# Side-chain changes in a minibinder against UbiT

The target is UbiT, an accessory factor in ubiquinone biosynthesis from Gammaproteobacteria. Its binding site is largely helical and mixes hydrophobic side chains with charged ones. The starting design is an 84-residue minibinder that meets this site mainly through its second and fourth helices. All structures and binding effects here are predictions from computer models of the interface, and none is measured.

Target sequence: MYAVSRRPLMPKALTLPLKILPVKAHGLILSALLNRVFRIQLAEGELDFLEARVVQIKVSDAALRYALTMQNGRLTEAGGQPADLTISGSVYDYLLLIAGREDPDTLFFQRHLVMDGDTGLGVHLKNMLAAVEPEELPIPREFRAMVERGLQLYERVL

Starting design: SEEEDEAEDRRLYELFFGIDDRETDLYNRIIAAVERGATRESPEVQEIMAEGGMSAREALFGALIVLFFKEFLREARRRRRRRQ

Co-folded model of the target and the binder:
């Protein structure tokens, strides 16, 4: 029996990238957030290996792609450029990282986060990510609670 | 007021994500059911998904959008009120 809808919800997954693309604010927020999170590492040159390199962050089950590069010691959006390295993970994997429930080394070892491309760049990025303490991030309590509610949805609906 | 904020949120769901009022209601019902302990297998969640003609993946991502964007909009209003 078909459940016919005037606007089928399946195209929501197809329309999500298109609707998000016109709202550039979330891409700018991601860049600003990452510059804050990695402020110390950026200032100490620990991310200098990213200068003029393009890293694509892919959220595989949401069809989201963000491209980042570094210019003058700051992370910026690099959309449209070929990626030197791609990191891929599900929404769940990224939520686990944000919530501090898993560290990057564990997720890469378990193949839940996957890197493809320049191997040397990948090793440098893995090492930098492993040094981050998620509890030290300036993330408001309300945002962490929201992330936990999102993990609950993921675990119970899918 | 909460009613005016909700009406504004629904317009913005439509504008940014193409989520209409019917879909918003379905996603909010999924969020509430999960907070009460329901899962994909629960009759309540199954009925919501059937009513919307949605897969579990569609239900999940729609609910996540509504959950996160609602908090984003609430925070934006709070910051605007502090400036005033």
């Amino acid at each position: 029996m078909y459940a016919v809808s005037r606007r089928p919800l399946m195209p929501k997954a197809l329309t999500l990238p298109l609707k998000i693309l016109p709202v550039k604010a979330h891409g700018l927020i991601l860049s600003a957030l990452l510059n804050r999170v990695f402020r110390i590492q950026l200032a100490e040159g620990e991310l200098d290996f990213l200068e003029a390199r393009v890293v694509q962050i892919k959220v595989s089950d949401a069809a989201l792609r963000y491209a980042l590069t570094m210019q003058n010691g700051r992370l910026t959006e690099a959309g449209g450029q070929p990626a030197d390295l791609t990191i891929s993970g599900s929404v769940y994997d990224y939520l686990l990282l944000i919530a501090g429930r898993e560290d990057p080394d564990t997720l890469f070892f378990q193949r839940h986060l996957v890197m493809d491309g320049d191997t040397g760049l990948g090793v440098h990025l893995k090492n930098m990510l492993a040094a981050v303490e998620p509890e030290e991030l300036p993330i408001p309590r309300e945002f962490r609670a929201m992330v936990e509610r999102g993990l609950q949805l993921y675990e119970r609906v899918l | 007021s909460e009613e005016e904020d909700e009406a504004e949120d629904r317009r913005l769901y439509e504008l940014f994500f193409g989520i209409d009022d019917r879909e918003t209601d379905l996603y909010n019902r999924i969020i509430a059911a999960v907070e009460r302990g329901a899962t994909r297998e629960s009759p309540e969640v199954q009925e919501i998904m059937a009513e919307g003609g949605m897969s579990a993946r569609e239900a999940l991502f729609g609910a996540l959008i509504v959950l996160f964007f609602k908090e984003f909009l609430r925070e934006a209003r709070r910051r605007r009120r502090r400036r005033q």

Candidate 1. Owing to L67H, the complex is predicted to weaken greatly. Leu67, in the binder's fourth helix, packs against target Arg149. With histidine there, the model finds no reliable placement for the binder, so no new contacts are available to explain the loss. The starting design remains the best so far.

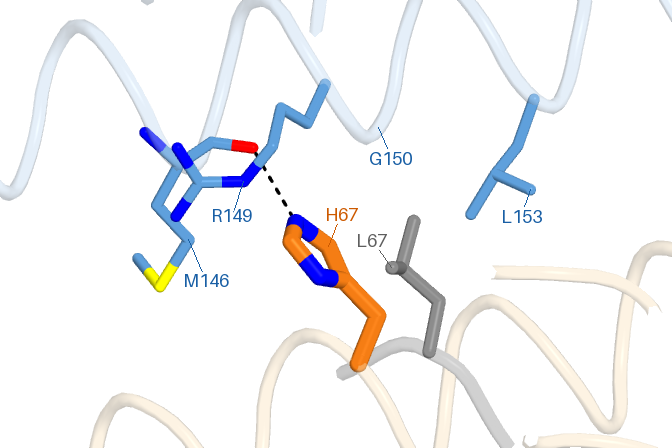
L67H beside target Met146, Arg149, Gly150 and Leu153, with the old side chain in gray, the new one in orange and target residues in blue. Each close-up shows one of several predicted models, with close polar atoms joined by dashes; a bond that most other predictions lack is treated as absent in the text.

Candidate 2. With E71F, the binder is predicted to bind more strongly than the best design so far. Glu71, also in the fourth helix, packs against target Met146 and forms a salt bridge with Arg149. Phenylalanine gives up the bridge but lies against target Glu142, Phe143 and Met146, and this broader nonpolar contact probably outweighs the charge pair. The binder also shifts, and its Arg40 gains a hydrogen bond to the backbone of target Leu158. E71F is carried forward.

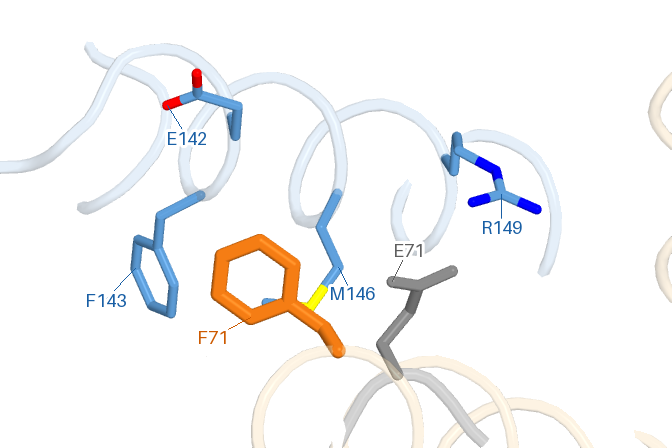
E71F with target Glu142, Phe143, Met146 and Arg149.

Candidate 3. The binding prediction for R57L is a large loss. Arg57, in the fourth helix, donates a hydrogen bond to the backbone of target Asp61. Leucine cannot do so and instead rests against target Leu158. The binder moves, and its Phe61 leaves target Asp61 and Val91 for Met10 and Pro11. The long polar side chain may help to set the binder's position, and arginine stays.

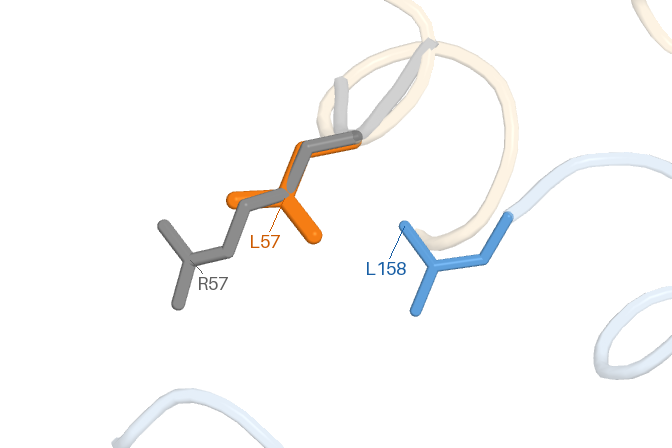
R57L near target Leu158, with the old binder laid onto the new pose.

Candidate 4. Following E35D, the target is expected to be bound about as well as by the best design so far. Glu35, in the second helix, forms a salt bridge with target Arg149. The shorter aspartate keeps that bridge as the binder shifts, which suggests that either acid can serve. The change is not kept.

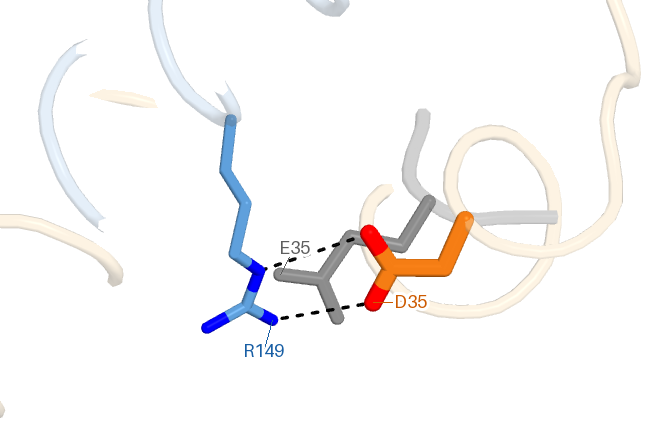
E35D with target Arg149.

Candidate 5. L67E leaves the binder's modelled hold on the target looser. Glutamate keeps the packing of Leu67 against target Arg149 and adds a salt bridge to it. However, the binder shifts, and its Arg40 and Arg57 lose their hydrogen bonds to the target backbone. A charge pair may repay too little of the cost of partly burying a carboxylate here. Leucine stays.

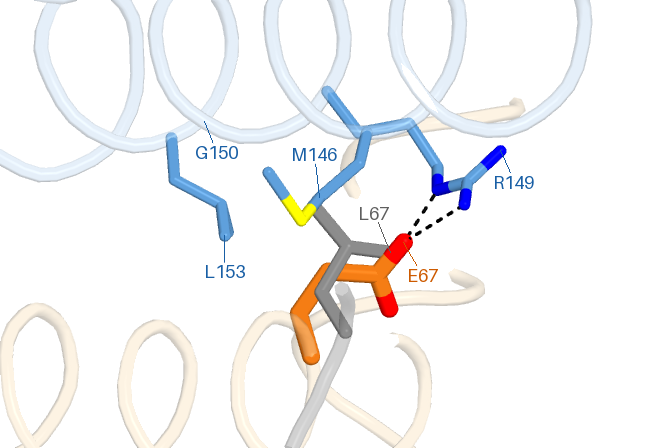
L67E with target Met146, Arg149, Gly150 and Leu153.

Candidate 6. With F71K, the predicted complex weakens. Lysine still lies against target Glu142 and Met146 and forms a salt bridge with Glu142, but it loses the contact that Phe71 makes with target Phe143. A further bridge, from binder Glu75 to target Arg36, does not compensate. Both charged residues tried at position 71 fare worse than phenylalanine, suggesting that this patch rewards nonpolar coverage. Phe71 is retained.

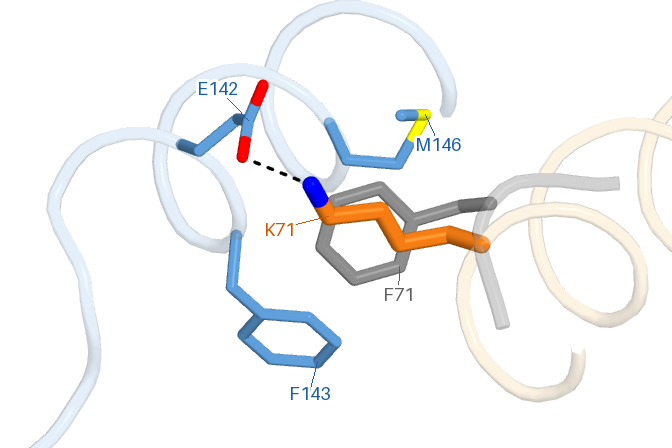
F71K with target Glu142, Phe143 and Met146.

Candidate 7. The binder carrying L60A is predicted to bind more strongly than the best design so far. Leu60, in the fourth helix, packs against target Leu153, Tyr154, Val157 and Leu158, and alanine keeps all but Leu153. One turn along, binder Leu64 gains contact with target Leu95 and Tyr154, so the smaller side chain may let the helix settle more closely. The gain comes even though binder Arg40 and Arg57 lose their hydrogen bonds to target Leu158 and Asp61, so those bonds alone are unlikely to explain the earlier losses. L60A is carried forward alongside E71F.

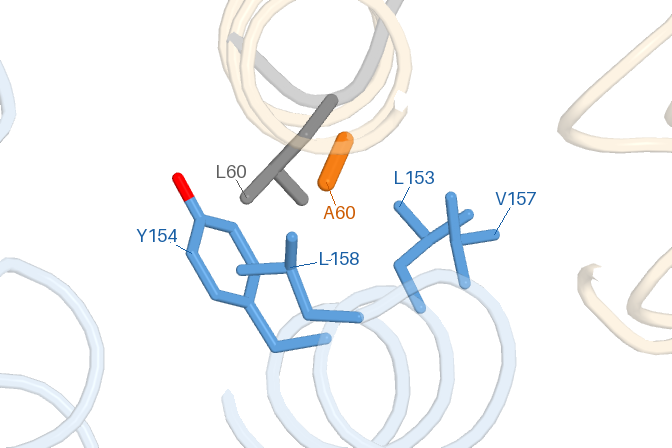
L60A with target Leu153, Tyr154, Val157 and Leu158.

Candidate 8. The computed effect of T39N on binding is essentially neutral. Thr39, in the loop after the binder's second helix, packs against target Arg156, and asparagine does the same. Both are small and polar, and the contact appears insensitive to their difference in shape. Threonine stays.

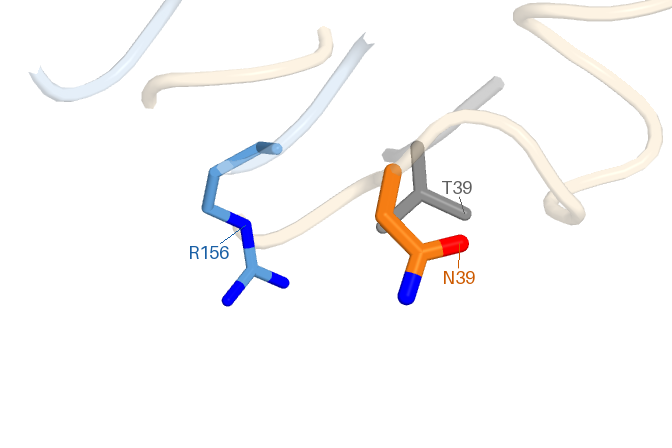
T39N with target Arg156.

Candidate 9. Following F68H, the target is expected to be bound less well than by the best design so far. Phe68, in the fourth helix, sits against a hydrophobic group formed by target Leu95, Met146 and Val147. In a shifted complex, histidine leaves all three to touch and hydrogen-bond with target His26. The more polar ring probably suits the hydrophobic group poorly, and the new bond does not replace that packing. The change is dropped.

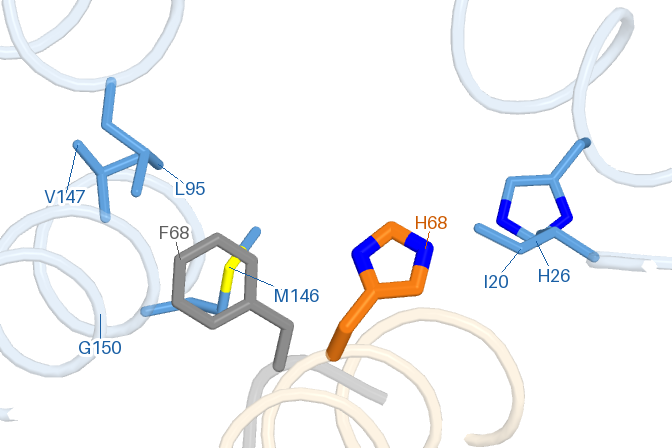
F68H with target Ile20, His26, Leu95, Met146, Val147 and Gly150.

Candidate 10. G37Q leaves the predicted hold on the target far looser. Gly37, in the loop after the second helix, only grazes target Arg156, and the glutamine variant yields no dependable model of the complex. Glycine allows backbone angles that other residues resist, so the loop may need it to turn, although the contacts cannot confirm this. Glycine stays.

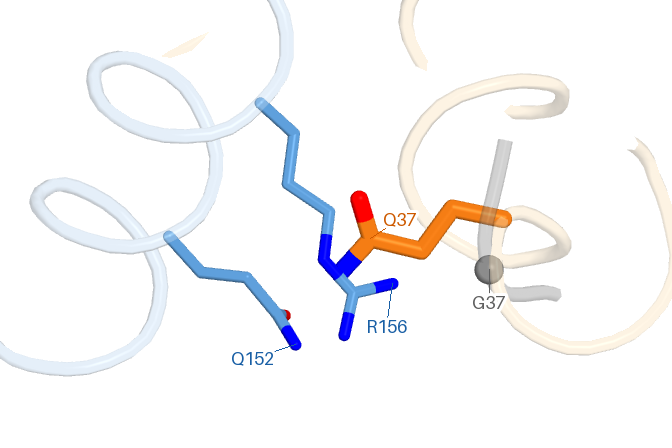
G37Q near target Gln152 and Arg156, with the variant laid onto the earlier design's pose.

Candidate 11. Owing to V34L, the modelled complex weakens sharply. Val34, in the second helix, packs against target Gln152, Leu153 and Arg156, and its backbone hydrogen-bonds to Arg156. With leucine, the binder has no trustworthy position on the target. Both residues are hydrophobic, so the likely difficulty is fitting a longer side chain into a close contact. Valine is retained.

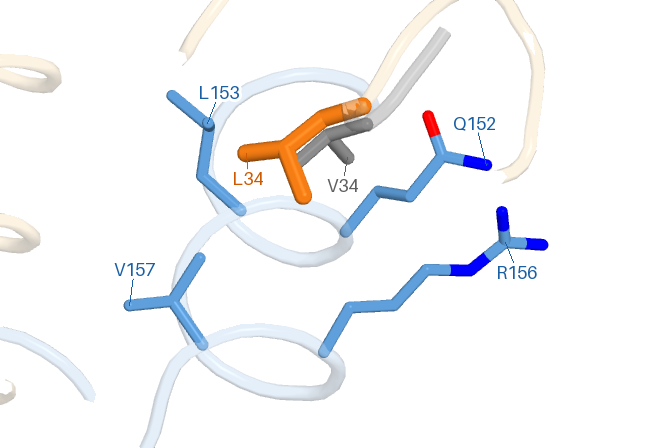
V34L near target Gln152, Leu153, Arg156 and Val157, with the variant laid onto the earlier design's pose.

Candidate 12. With A56F, the binder is predicted to bind more weakly than the best design so far. Ala56, in the fourth helix, makes only slight contact with target Val157 and Leu158. Phenylalanine packs against Val157, and binder Arg40 recovers its hydrogen bond to the backbone of target Leu158. These added contacts do not explain the loss, and alanine stays.

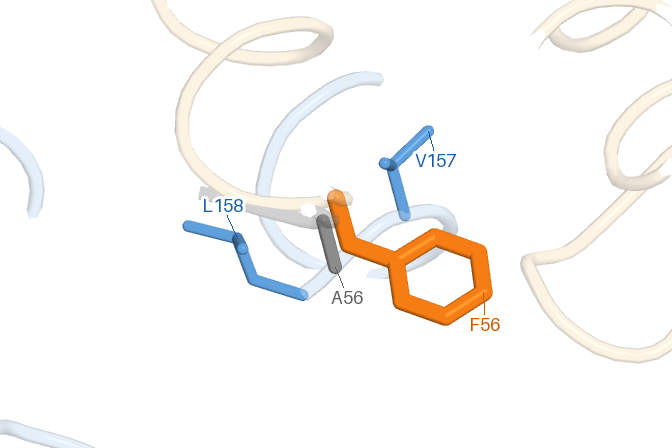
A56F with target Val157 and Leu158.

Candidate 13. The binding prediction for L67H, now made alongside E71F and L60A, is a gain. Where Leu67 packs only against target Arg149, histidine lies against Met146, Arg149, Gly150 and Leu153 and hydrogen-bonds to the backbone of Met146 and Gly150. Binder Arg40 regains its bond to target Leu158, while binder Glu35 loses its salt bridge with target Arg149. The same change fares far worse in candidate 1, so Phe71, Ala60 or both probably allow the ring to sit where its polar atoms find partners. L67H is carried forward.

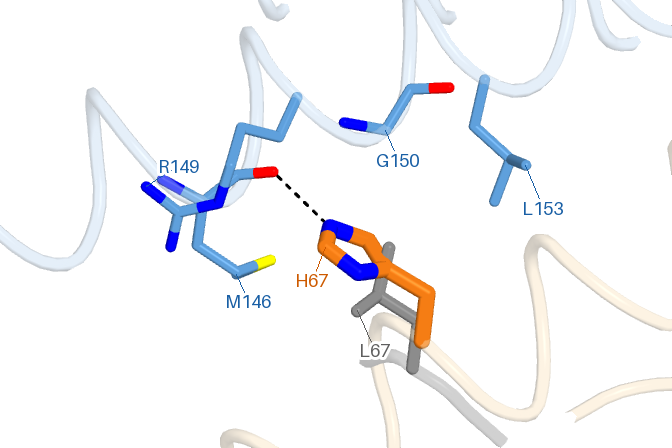
L67H with target Met146, Arg149, Gly150 and Leu153.

Candidate 14. Following F17H, the target is expected to be bound less well than by the best design so far. Phe17, in the first helix, only brushes target Pro17 and His26, and histidine makes no consistent target contact. The binder shifts, and its Phe16 loses both a backbone hydrogen bond to target His26 and packing against Ile29. New contacts from binder Glu4 and Asp5 to target Arg74 do not compensate. Phe17 may help to position its neighbor, and it is retained.

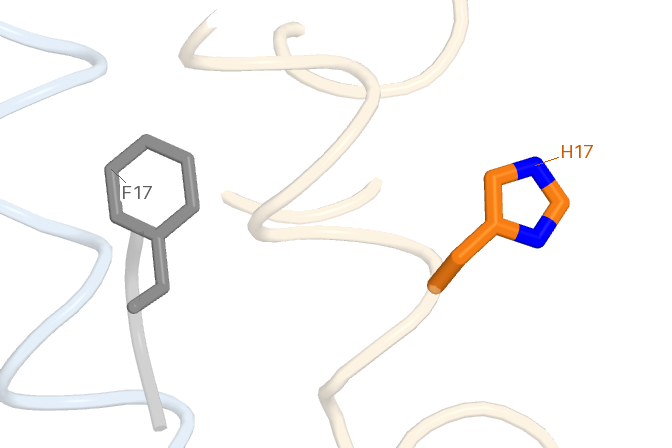
F17H, with the old binder laid onto the new pose and no target residue close enough to draw.

Candidate 15. E58L leaves the computed hold on the target much looser. Glu58, in the fourth helix, lies at the fringe of target Met10, Pro11 and Lys12, and no reliable complex emerges with leucine. An acid may suit this edge because target Lys12 is close, but such light contacts do not account for so large a loss. Glutamate stays.

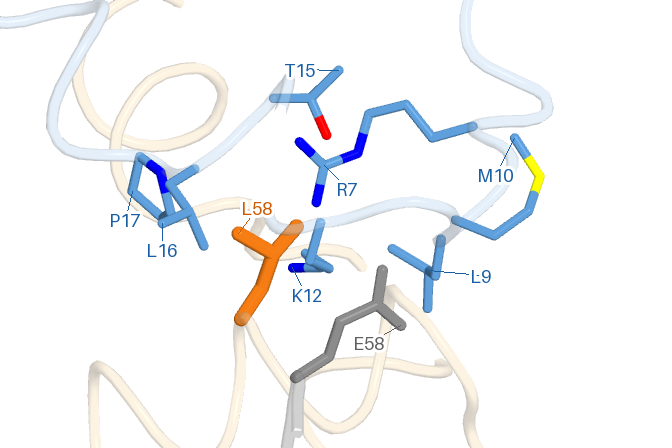
E58L near target Arg7, Leu9, Met10 and Lys12, with the variant laid onto the earlier design's pose.

Candidate 16. With D20E, the predicted complex weakens greatly. Asp20, in a binder loop, forms a salt bridge with target Arg7 in the starting design but has no stable target contact in the best design so far. Glutamate has none either, so the contacts offer no explanation. The change is dropped.

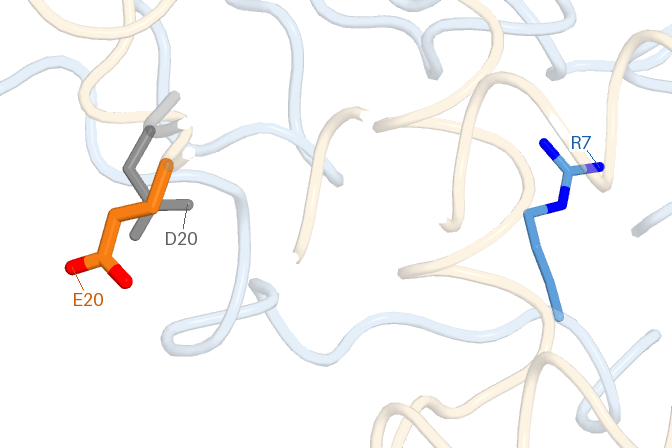
D20E with target Arg7.

The best design overall is candidate 13, which combines L60A, L67H and E71F. It is predicted to bind far better than the starting design, and its interface is modelled with confidence.

Final design: SEEEDEAEDRRLYELFFGIDDRETDLYNRIIAAVERGATRESPEVQEIMAEGGMSAREAAFGALIVHFFKFFLREARRRRRRRQ

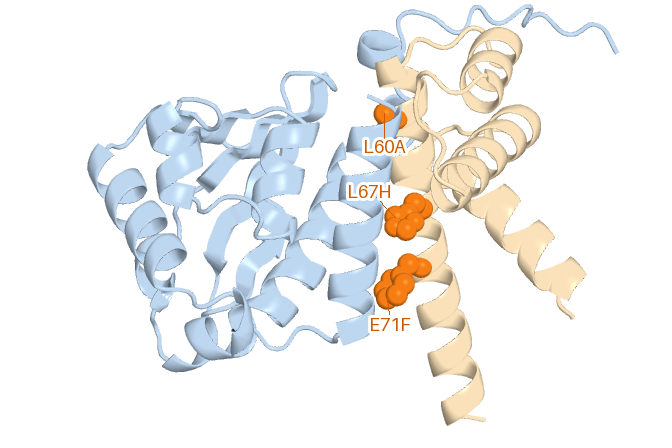
The whole final complex, with the target in pale blue, the binder in pale orange and the side chains that differ from the start as orange spheres.

Against this target, the predictions favor a binder whose fourth helix fits closely along the target's surface from Glu142 to Leu158. Binder position 71 prefers an aromatic ring over target Phe143 and Met146, and position 68 prefers phenylalanine against target Leu95 and Met146. Position 60 does better with alanine than leucine, with binder Leu64 packing against target Leu95, Gly150 and Tyr154. Histidine at position 67 adds hydrogen bonds to the target backbone, but is favored only in the design that already has Ala60 and Phe71. Around target Leu153 and Arg156, the predictions favor the binder's compact Val34 and Gly37, with Arg40 bonding to the target backbone nearby. Positions 35 and 39 tolerate the conservative swaps tried.

The predictions disfavor larger side chains at binder positions 34, 37 and 56, histidine at 17 or 68, and charges at 67 or 71, even when these form salt bridges. They also favor keeping binder Asp20, Arg57 and Glu58, where substitution is costly for reasons the contacts do not settle.